The target here is an archaeal toxin of the RelE/StbE family, the mRNA interferase half of a type II toxin-antitoxin system. Toxins of this family stop cell growth by cutting messenger RNA. The binder is an antibody Fv, with a heavy chain (HC) and a light chain (LC). Residues are numbered sequentially along each chain as shown, not by an antibody scheme.

Target sequence: MSFKILLHPKAKEFLEKVDNESKRRFKNKIKELTHHPNKGKRLKYSNFWSLRVGDYRVIYEIDEEKKRVIILFIGHRKSVYDDFSKLF

Starting design, HC then LC: VH: QVQLVQSGAEVKKPGASVKVSCRASGYTYGSLDISWVRQAPGQGLEWMGWIGTLLDLTDYSQKLQGRVTMTTDTSTNTVYMELRTLQSDDTAVYYCARLELYSFDRGSKGPKDVWGQGTTVTVSS VL: DVVMTQSPLSLPVTLGQPASISCRSSQSLLSSFGINDLNWFQQGPGQSPRRLIYKASNRDSGVPDRFSGSGSGTDFTLKISRVEAEDVGVYYCMQTLELPLTFGGGTKVEIK

Structure prediction before any mutation:
Amino acid sequence: MSFKILLHPKAKEFLEKVDNESKRRFKNKIKELTHHPNKGKRLKYSNFWSLRVGDYRVIYEIDEEKKRVIILFIGHRKSVYDDFSKLF
Amino acid sequence: QVQLVQSGAEVKKPGASVKVSCRASGYTYGSLDISWVRQAPGQGLEWMGWIGTLLDLTDYSQKLQGRVTMTTDTSTNTVYMELRTLQSDDTAVYYCARLELYSFDRGSKGPKDVWGQGTTVTVSS
Amino acid sequence: DVVMTQSPLSLPVTLGQPASISCRSSQSLLSSFGINDLNWFQQGPGQSPRRLIYKASNRDSGVPDRFSGSGSGTDFTLKISRVEAEDVGVYYCMQTLELPLTFGGGTKVEIK
């Protein structure tokens, strides 16, 4: 079953600022969620997921009814969860 | 202002392919979510799919799955739509458009829609 | 897929008179954010479409105030309070609740 990938504006803002090689790494990892939406780790006490890309984390949601993955936020592992909680 | 300029009209035979270009101008840096929408003569609008230019994320309408491919060339800010195995009922005007795909925030207006001028593709036997 | 049904298909109108176009969806367009994911587009003769109304009732910039949108859930209406000659064209509703994006069949407004 194939899931559709959508990017939240905050995730787009991050990706616009990274270099082309990093962007390519994020692209490859995020696209894995098309067929394997549960590849990341589910965050405790929430419906959010976290996908590892090196020292960075991609926070996302899975909408199983509409068969889509929404990429919400991307940040460094040391601060991503605090930053995400302040924005969302 | 963002403008979308499309390649010119095409005449094709059944079984051929067509590749329509859509060049974005008037923006400095960022991503565009480009949809392709077609309109057969005297008919309504049909969404074909979209490509997110930032990561080349694609989704195609199920009706066209397997026959359509959308790609980007970031060096020229151009999106391409290729439709293969053309039949006469693929005769249409093909538009590229920036369309809001999903509402993420309450009260957010989202980006204004932008449409290309349209590209007429005629498939004749 | 969300099926969008418009009526009427053809709407001949006398200049200066009101016009009303109906759009019905096969499922509720009310999002988890409490927003109706319904847009209205206008396409003049020989022209590309343009958005008039977003989120069911909000006019885009530059759209005359004679255009208004209303409705919620599955039933939506576009009204033109006083039709002008420049309003001739085909009007489409479109849902943005889910992919694929789907349009209504269109309503052709013309001056009789």

The starting design was modelled lying across two neighbouring surfaces of the toxin: helices rich in lysine, and strands that offer Ile5, Leu6, Leu7 and Ile70. HC Asp33, Asp56 and Asp59 formed salt bridges with the toxin's Lys12, Lys27 and Lys4. Between them, HC Leu54, Leu55 and Leu57 covered greasy patches around Leu7 and Leu15. HC Tyr102 and Phe104 reached the strands and the His8-Pro9 loop, while LC Leu97 and Glu98 sat against Lys66. Structures and effects alike are computed, so everything below is a likely but untested prediction.

The first variant, HC Ser31Thr + Leu55Arg, was predicted to be strongly damaging, so the starting design stayed the running best. Ser31 had made a backbone hydrogen bond to the toxin's Glu16, and Leu55 had sat against Leu7, Leu15 and Lys27. The model could not place the variant reliably, so there are no new contacts to compare. Arginine probably suited this spot badly, being positively charged beside Lys27, but the two mutations were not separated.

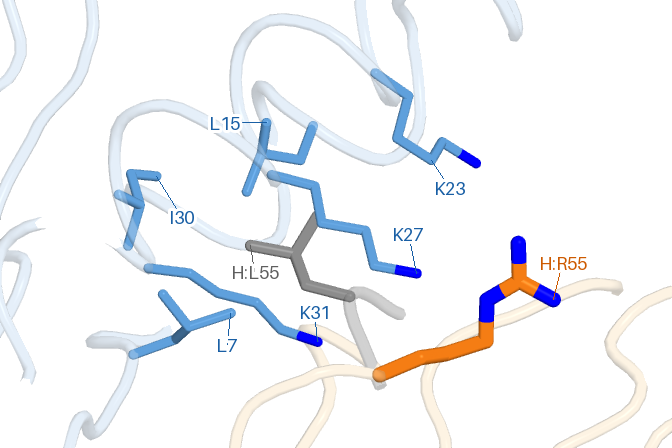
HC Leu55Arg laid onto the earlier design's pose, with the old side chain in gray, the new one in orange and the toxin's Leu7, Leu15, Lys23, Lys27, Ile30 and Lys31 in blue. Here and below, any dashes link polar atoms that lie close in one sampled model; the text goes by what most predictions agree on, which may be fewer bonds.

HC Leu54Trp + Leu55Ile came next and was also predicted to be strongly damaging; the running best did not change. Leu54 had covered Lys12, Leu15, Glu16 and Lys23, next to Leu55 on Leu7, Leu15 and Lys27. Both replacements are hydrophobic, so lost greasiness is not the answer. Tryptophan's bulk may have been hard to fit, though no dependable bound arrangement emerged to show it.

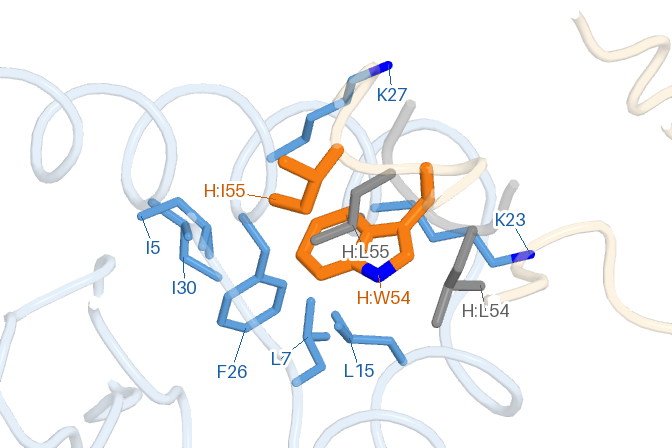
HC Leu54Trp and Leu55Ile near the toxin's Ile5, Leu7, Leu15, Lys23, Phe26, Lys27 and Ile30.

HC Leu55Phe, tested alone, was predicted to be damaging, and the running best was kept. Phe55 held the old contacts with Leu7, Leu15 and Lys27, then added Ile30 and a backbone hydrogen bond to Lys31. Meanwhile HC Leu54 lost Glu16 and HC Leu57 lost Leu7. The larger ring may have disturbed its leucine neighbours, at a cost its own extra contacts did not repay.

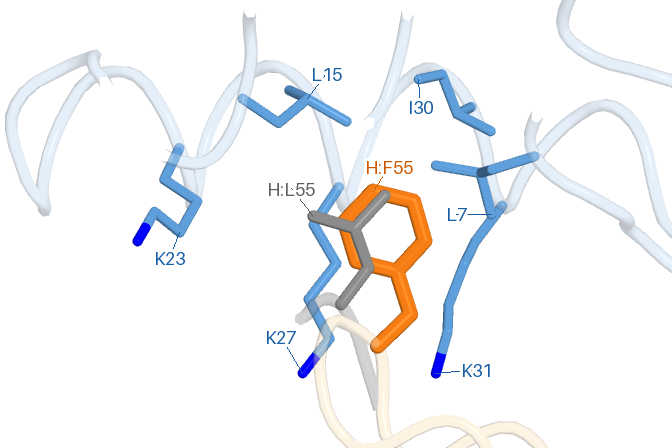
HC Leu55Phe with the toxin's Leu7, Leu15, Lys23, Lys27, Ile30 and Lys31.

The variant HC Pro111Arg + LC Leu97Asn was predicted to be advantageous and became the running best. LC Leu97 had rested on the toxin's Lys66, with a backbone hydrogen bond to Arg68. Asn97 kept that bond and added two to Lys66, one from its backbone and one from its side chain. A polar amide plausibly suits this charged patch better than leucine. HC Arg111 made no steady contact with the toxin, but the pair was tested together, so its share is unknown.

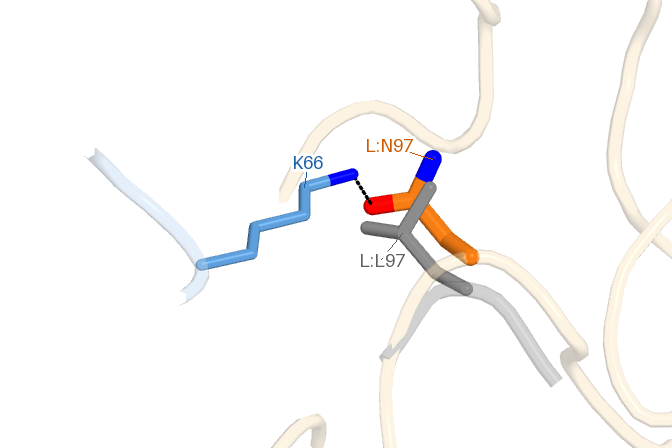
LC Leu97Asn beside the toxin's Lys66.

HC Phe104Pro + Asp105Asn was predicted to be advantageous and was carried forward. Phe104 had covered His8 and Pro9; Pro104 touched only Pro9, and residue 105 had no steady contact before or after. LC Phe33 gained contact with Glu61, but HC Trp50 lost Leu6 and LC Asn97 lost its backbone bond to Lys66. That tally does not explain the gain. Proline's stiffness may have steadied the loop, which contacts alone would not reveal.

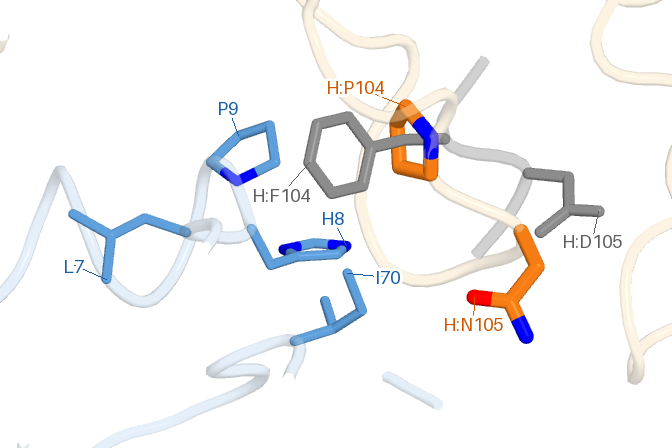
HC Phe104Pro and Asp105Asn near the toxin's Leu7, His8, Pro9 and Ile70.

With HC Leu55Tyr + Asp56Gly, the prediction was strongly damaging, and the running best stood. Leu55 was by now covering Leu7, Leu15, Lys27 and Ile30, while Asp56 held a salt bridge with Lys27 and a backbone hydrogen bond to Lys31. Glycine has no side chain and cannot make that salt bridge, a likely part of the loss. Tyrosine's part cannot be separated, since the variant had no reliable modelled pose.

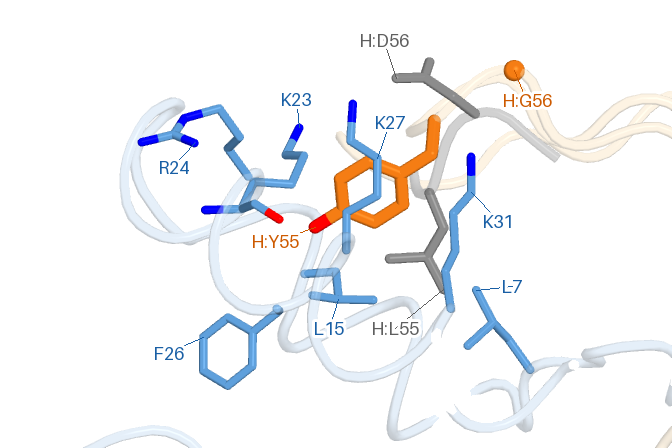
HC Leu55Tyr and Asp56Gly laid onto the earlier design's pose, with the toxin's Leu7, Leu15, Lys23, Arg24, Phe26, Lys27 and Lys31.

HC Asp33Asn + Gly107Met was predicted to be strongly damaging and was not kept. Asp33 had formed a salt bridge with the toxin's Lys12; the uncharged Asn33 made only slight contact with it. Met107 lost the light touches Gly107 had made to His8, Lys10, Leu87 and Phe88. Nearby, HC Arg106 lost a backbone hydrogen bond to His8 and HC Ser108 lost Pro9. Losing the charge pair probably hurt, but the loop changed too.

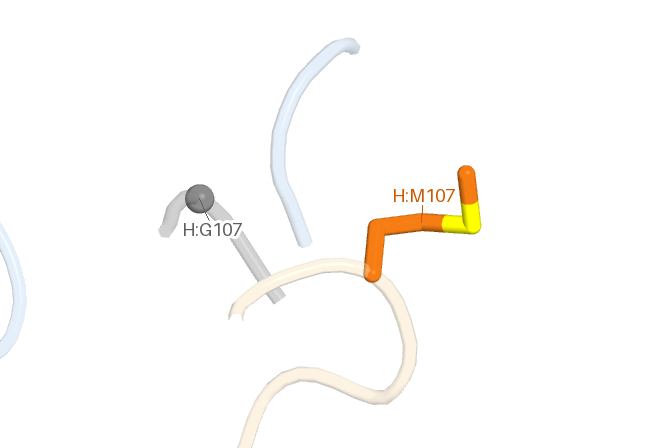
HC Gly107Met, with the old binder laid onto the new pose and no toxin residue close enough to be drawn.

Next was HC Leu54Pro + Leu55Asp, predicted to be strongly damaging, leaving the running best in place. Leu54 had covered Leu7, Lys12, Leu15 and Glu16, and Leu55 had covered Leu7, Leu15, Lys27 and Ile30. An aspartate could in principle attract Lys27, but its charge is a poor match for the leucines and isoleucine there. That is a reasonable inference only, because the model gave no trustworthy pose and both positions changed.

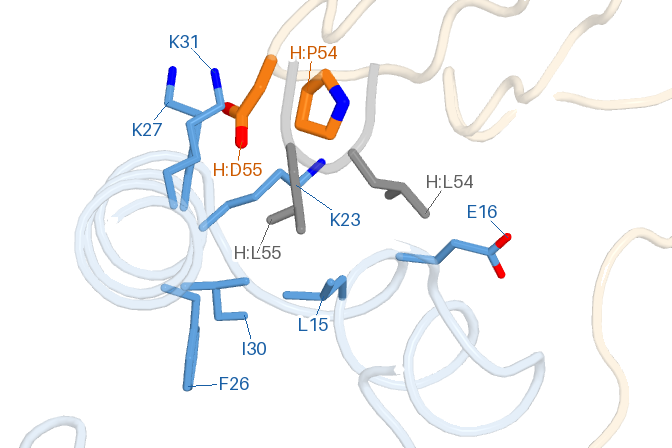
HC Leu54Pro and Leu55Asp laid onto the earlier design's pose, with the toxin's Leu15, Glu16, Lys23, Phe26, Lys27, Ile30 and Lys31.

HC Tyr102Phe, a single mutation, was predicted to be advantageous and became the new running best. Tyr102 had been touching His8 and Ile70; Phe102 kept both and added Leu6 and Leu7. Removing the polar hydroxyl likely suited this greasy strand surface. Around it, HC Glu100 gained a salt bridge with Lys12 and HC Ser103 a backbone hydrogen bond to His8, while HC Pro104 lost its steady contact with Pro9.

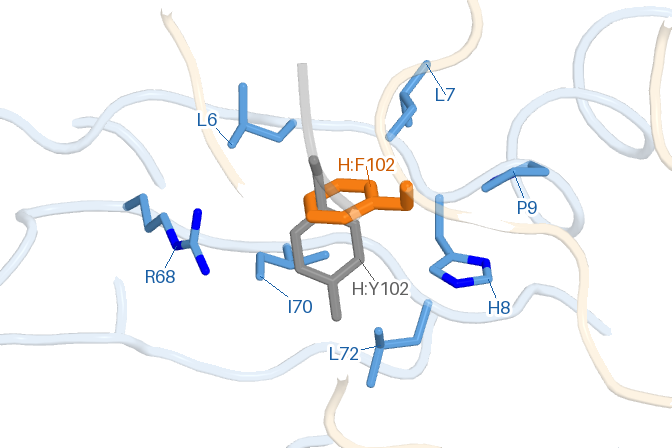
HC Tyr102Phe with the toxin's Leu6, Leu7, His8, Pro9, Arg68, Ile70 and Leu72.

HC Leu54Asn, also alone, was predicted to be strongly damaging, so Leu54 stayed. Leucine had covered Leu7, Lys12, Leu15, Glu16 and Lys23; asparagine kept only Leu7 and Leu15. HC Asp56 also lost its backbone hydrogen bond to Lys31. A polar side chain is probably a poor substitute where leucine was burying so much surface.

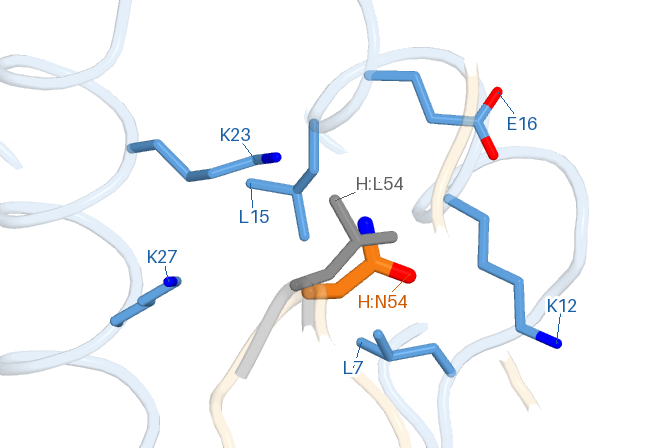
HC Leu54Asn near the toxin's Leu7, Lys12, Leu15, Glu16, Lys23 and Lys27.

LC Asn97Asp was predicted to be strongly damaging, and Asn97 was retained. On paper the mutation looks helpful: Asp97 formed a salt bridge with Lys66 and kept the backbone hydrogen bond to Arg68. HC Ser103 did lose its backbone bond to His8, but the contacts do not really account for so large a predicted loss.

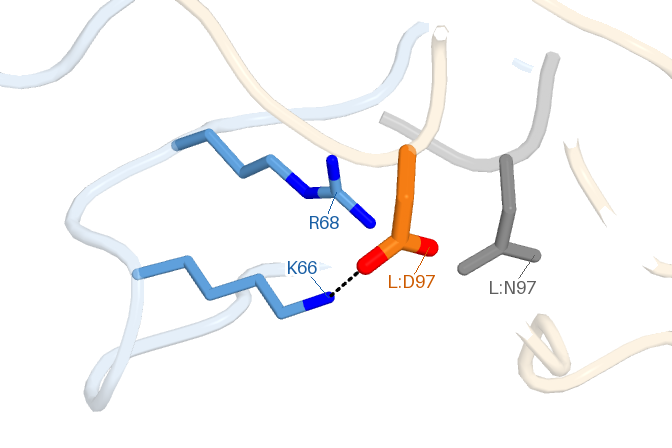
LC Asn97Asp beside the toxin's Lys66 and Arg68.

HC Leu55Val + Phe102Trp was predicted to be strongly damaging, and the running best was unchanged. Val55 touched Leu7, Lys27, Ile30 and Lys31 but lost the backbone hydrogen bond to Lys31. Trp102 kept His8 and Ile70 and gained Pro9 and Arg68, but gave up Leu6 and Leu7. Tryptophan's size may have cost it those two leucines; which mutation mattered more is unresolved.

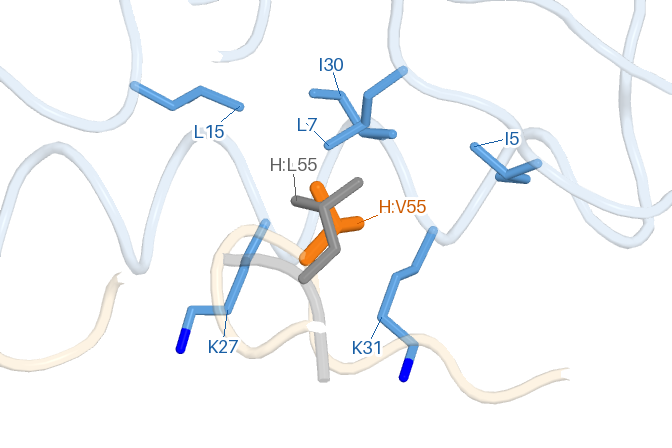
HC Leu55Val with the toxin's Ile5, Leu7, Leu15, Lys27, Ile30 and Lys31.

The variant HC Asp33Asn + Leu55Phe was predicted to be strongly damaging and was set aside. It put at risk both the salt bridge to Lys12 and the leucine on Leu7 and Lys27, and no reliable pose was found. Asparagine's lack of charge is a plausible contributor, alongside the bulkier ring at position 55.

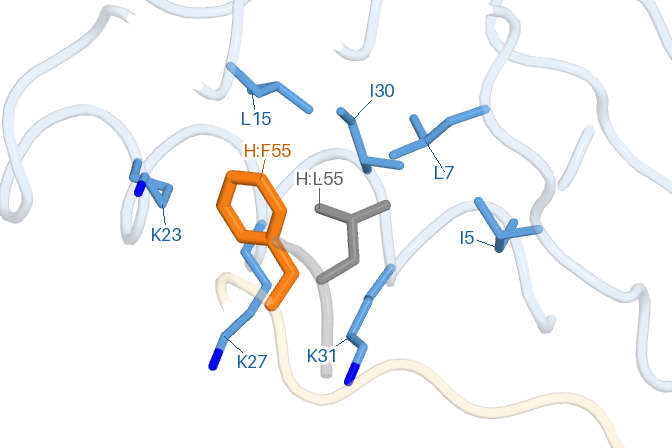
HC Leu55Phe laid onto the earlier design's pose, with the toxin's Ile5, Leu7, Leu15, Lys23, Lys27, Ile30 and Lys31.

HC Asp33Asn + Leu55Ala was likewise predicted to be strongly damaging, with the running best retained. Here position 55 shrank instead of growing. Alanine offers much less greasy surface for Leu7 and Lys27, while Asn33 again lacked the charge to pair with Lys12. Without a dependable pose, the two effects cannot be divided.

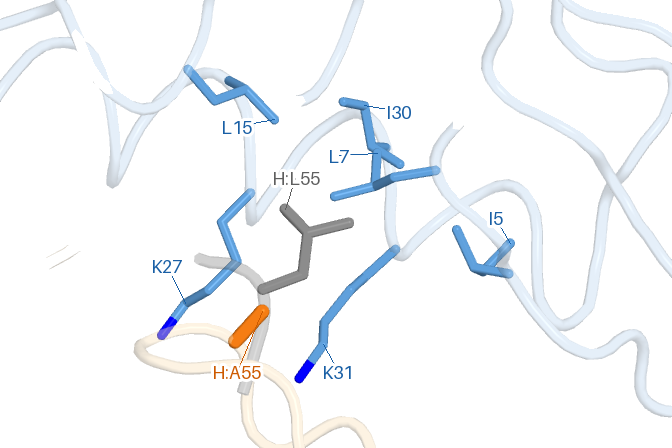
HC Leu55Ala laid onto the earlier design's pose, with the toxin's Ile5, Leu7, Leu15, Lys27, Ile30 and Lys31.

HC Pro104Asn + LC Ser32Ile was predicted to be damaging and was not adopted. Asn104 gained contact with Pro9 and a hydrogen bond to Glu13. LC Ile32 touched Phe48 and Leu72 but lost Ser32's hydrogen bond to Glu61, and HC Asp56 lost its backbone bond to Lys31. Isoleucine cannot replace a side-chain hydrogen bond, which may be part of the cost.

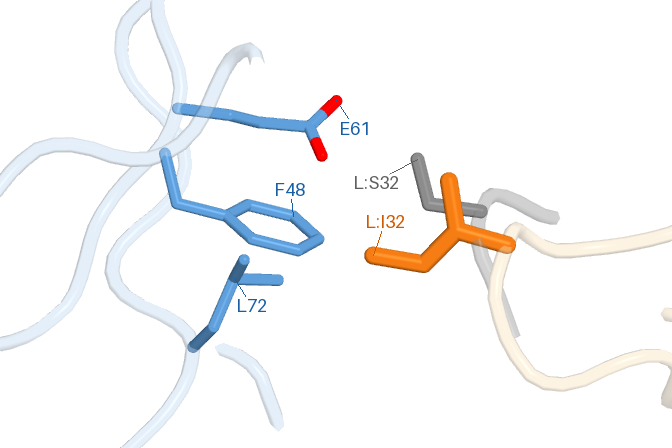
LC Ser32Ile with the toxin's Phe48, Glu61 and Leu72.

The overall best was therefore the variant completed by HC Tyr102Phe. It also carries HC Phe104Pro, Asp105Asn and Pro111Arg, and LC Leu97Asn. It is predicted to be far better than the starting design, with a confidently modelled interface.

Final design, HC then LC: VH: QVQLVQSGAEVKKPGASVKVSCRASGYTYGSLDISWVRQAPGQGLEWMGWIGTLLDLTDYSQKLQGRVTMTTDTSTNTVYMELRTLQSDDTAVYYCARLELFSPNRGSKGRKDVWGQGTTVTVSS VL: DVVMTQSPLSLPVTLGQPASISCRSSQSLLSSFGINDLNWFQQGPGQSPRRLIYKASNRDSGVPDRFSGSGSGTDFTLKISRVEAEDVGVYYCMQTNELPLTFGGGTKVEIK

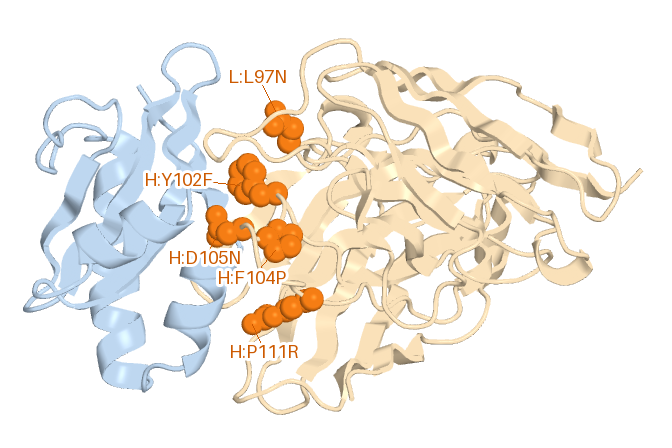
The whole final complex, with the toxin in pale blue, the binder in pale orange and the side chains that differ from the start as orange spheres.

What the predictions favor for this toxin is a greasy centre framed by well-placed charges. HC 54 and 55 should stay leucine: Leu54Asn and Leu55Phe were each predicted to be damaging alone, and every other replacement there failed in company. HC 102 wants phenylalanine, greasy enough for Leu6, Leu7 and Ile70; tryptophan did badly, though only alongside Leu55Val.

Around that centre, acids should face the lysines. HC Asp33 pairs with Lys12, Asp56 with Lys27 and Asp59 with Lys4. Asp33Asn and Asp56Gly appeared only in damaging pairs, so their individual costs remain uncertain, and Asp59 was never tested. In the final model HC Glu100 also pairs with Lys12, and HC Arg111 with Glu16.

More acid is not always better, however: LC 97 favors neutral asparagine over aspartate, even beside Lys66. LC Ser32 is worth keeping for Glu61, and proline at HC 104 looks preferable to phenylalanine or asparagine, though both comparisons came with second mutations. Above all, avoid polar or oversized side chains in the leucine patch, and do not judge a mutation by its count of new contacts alone.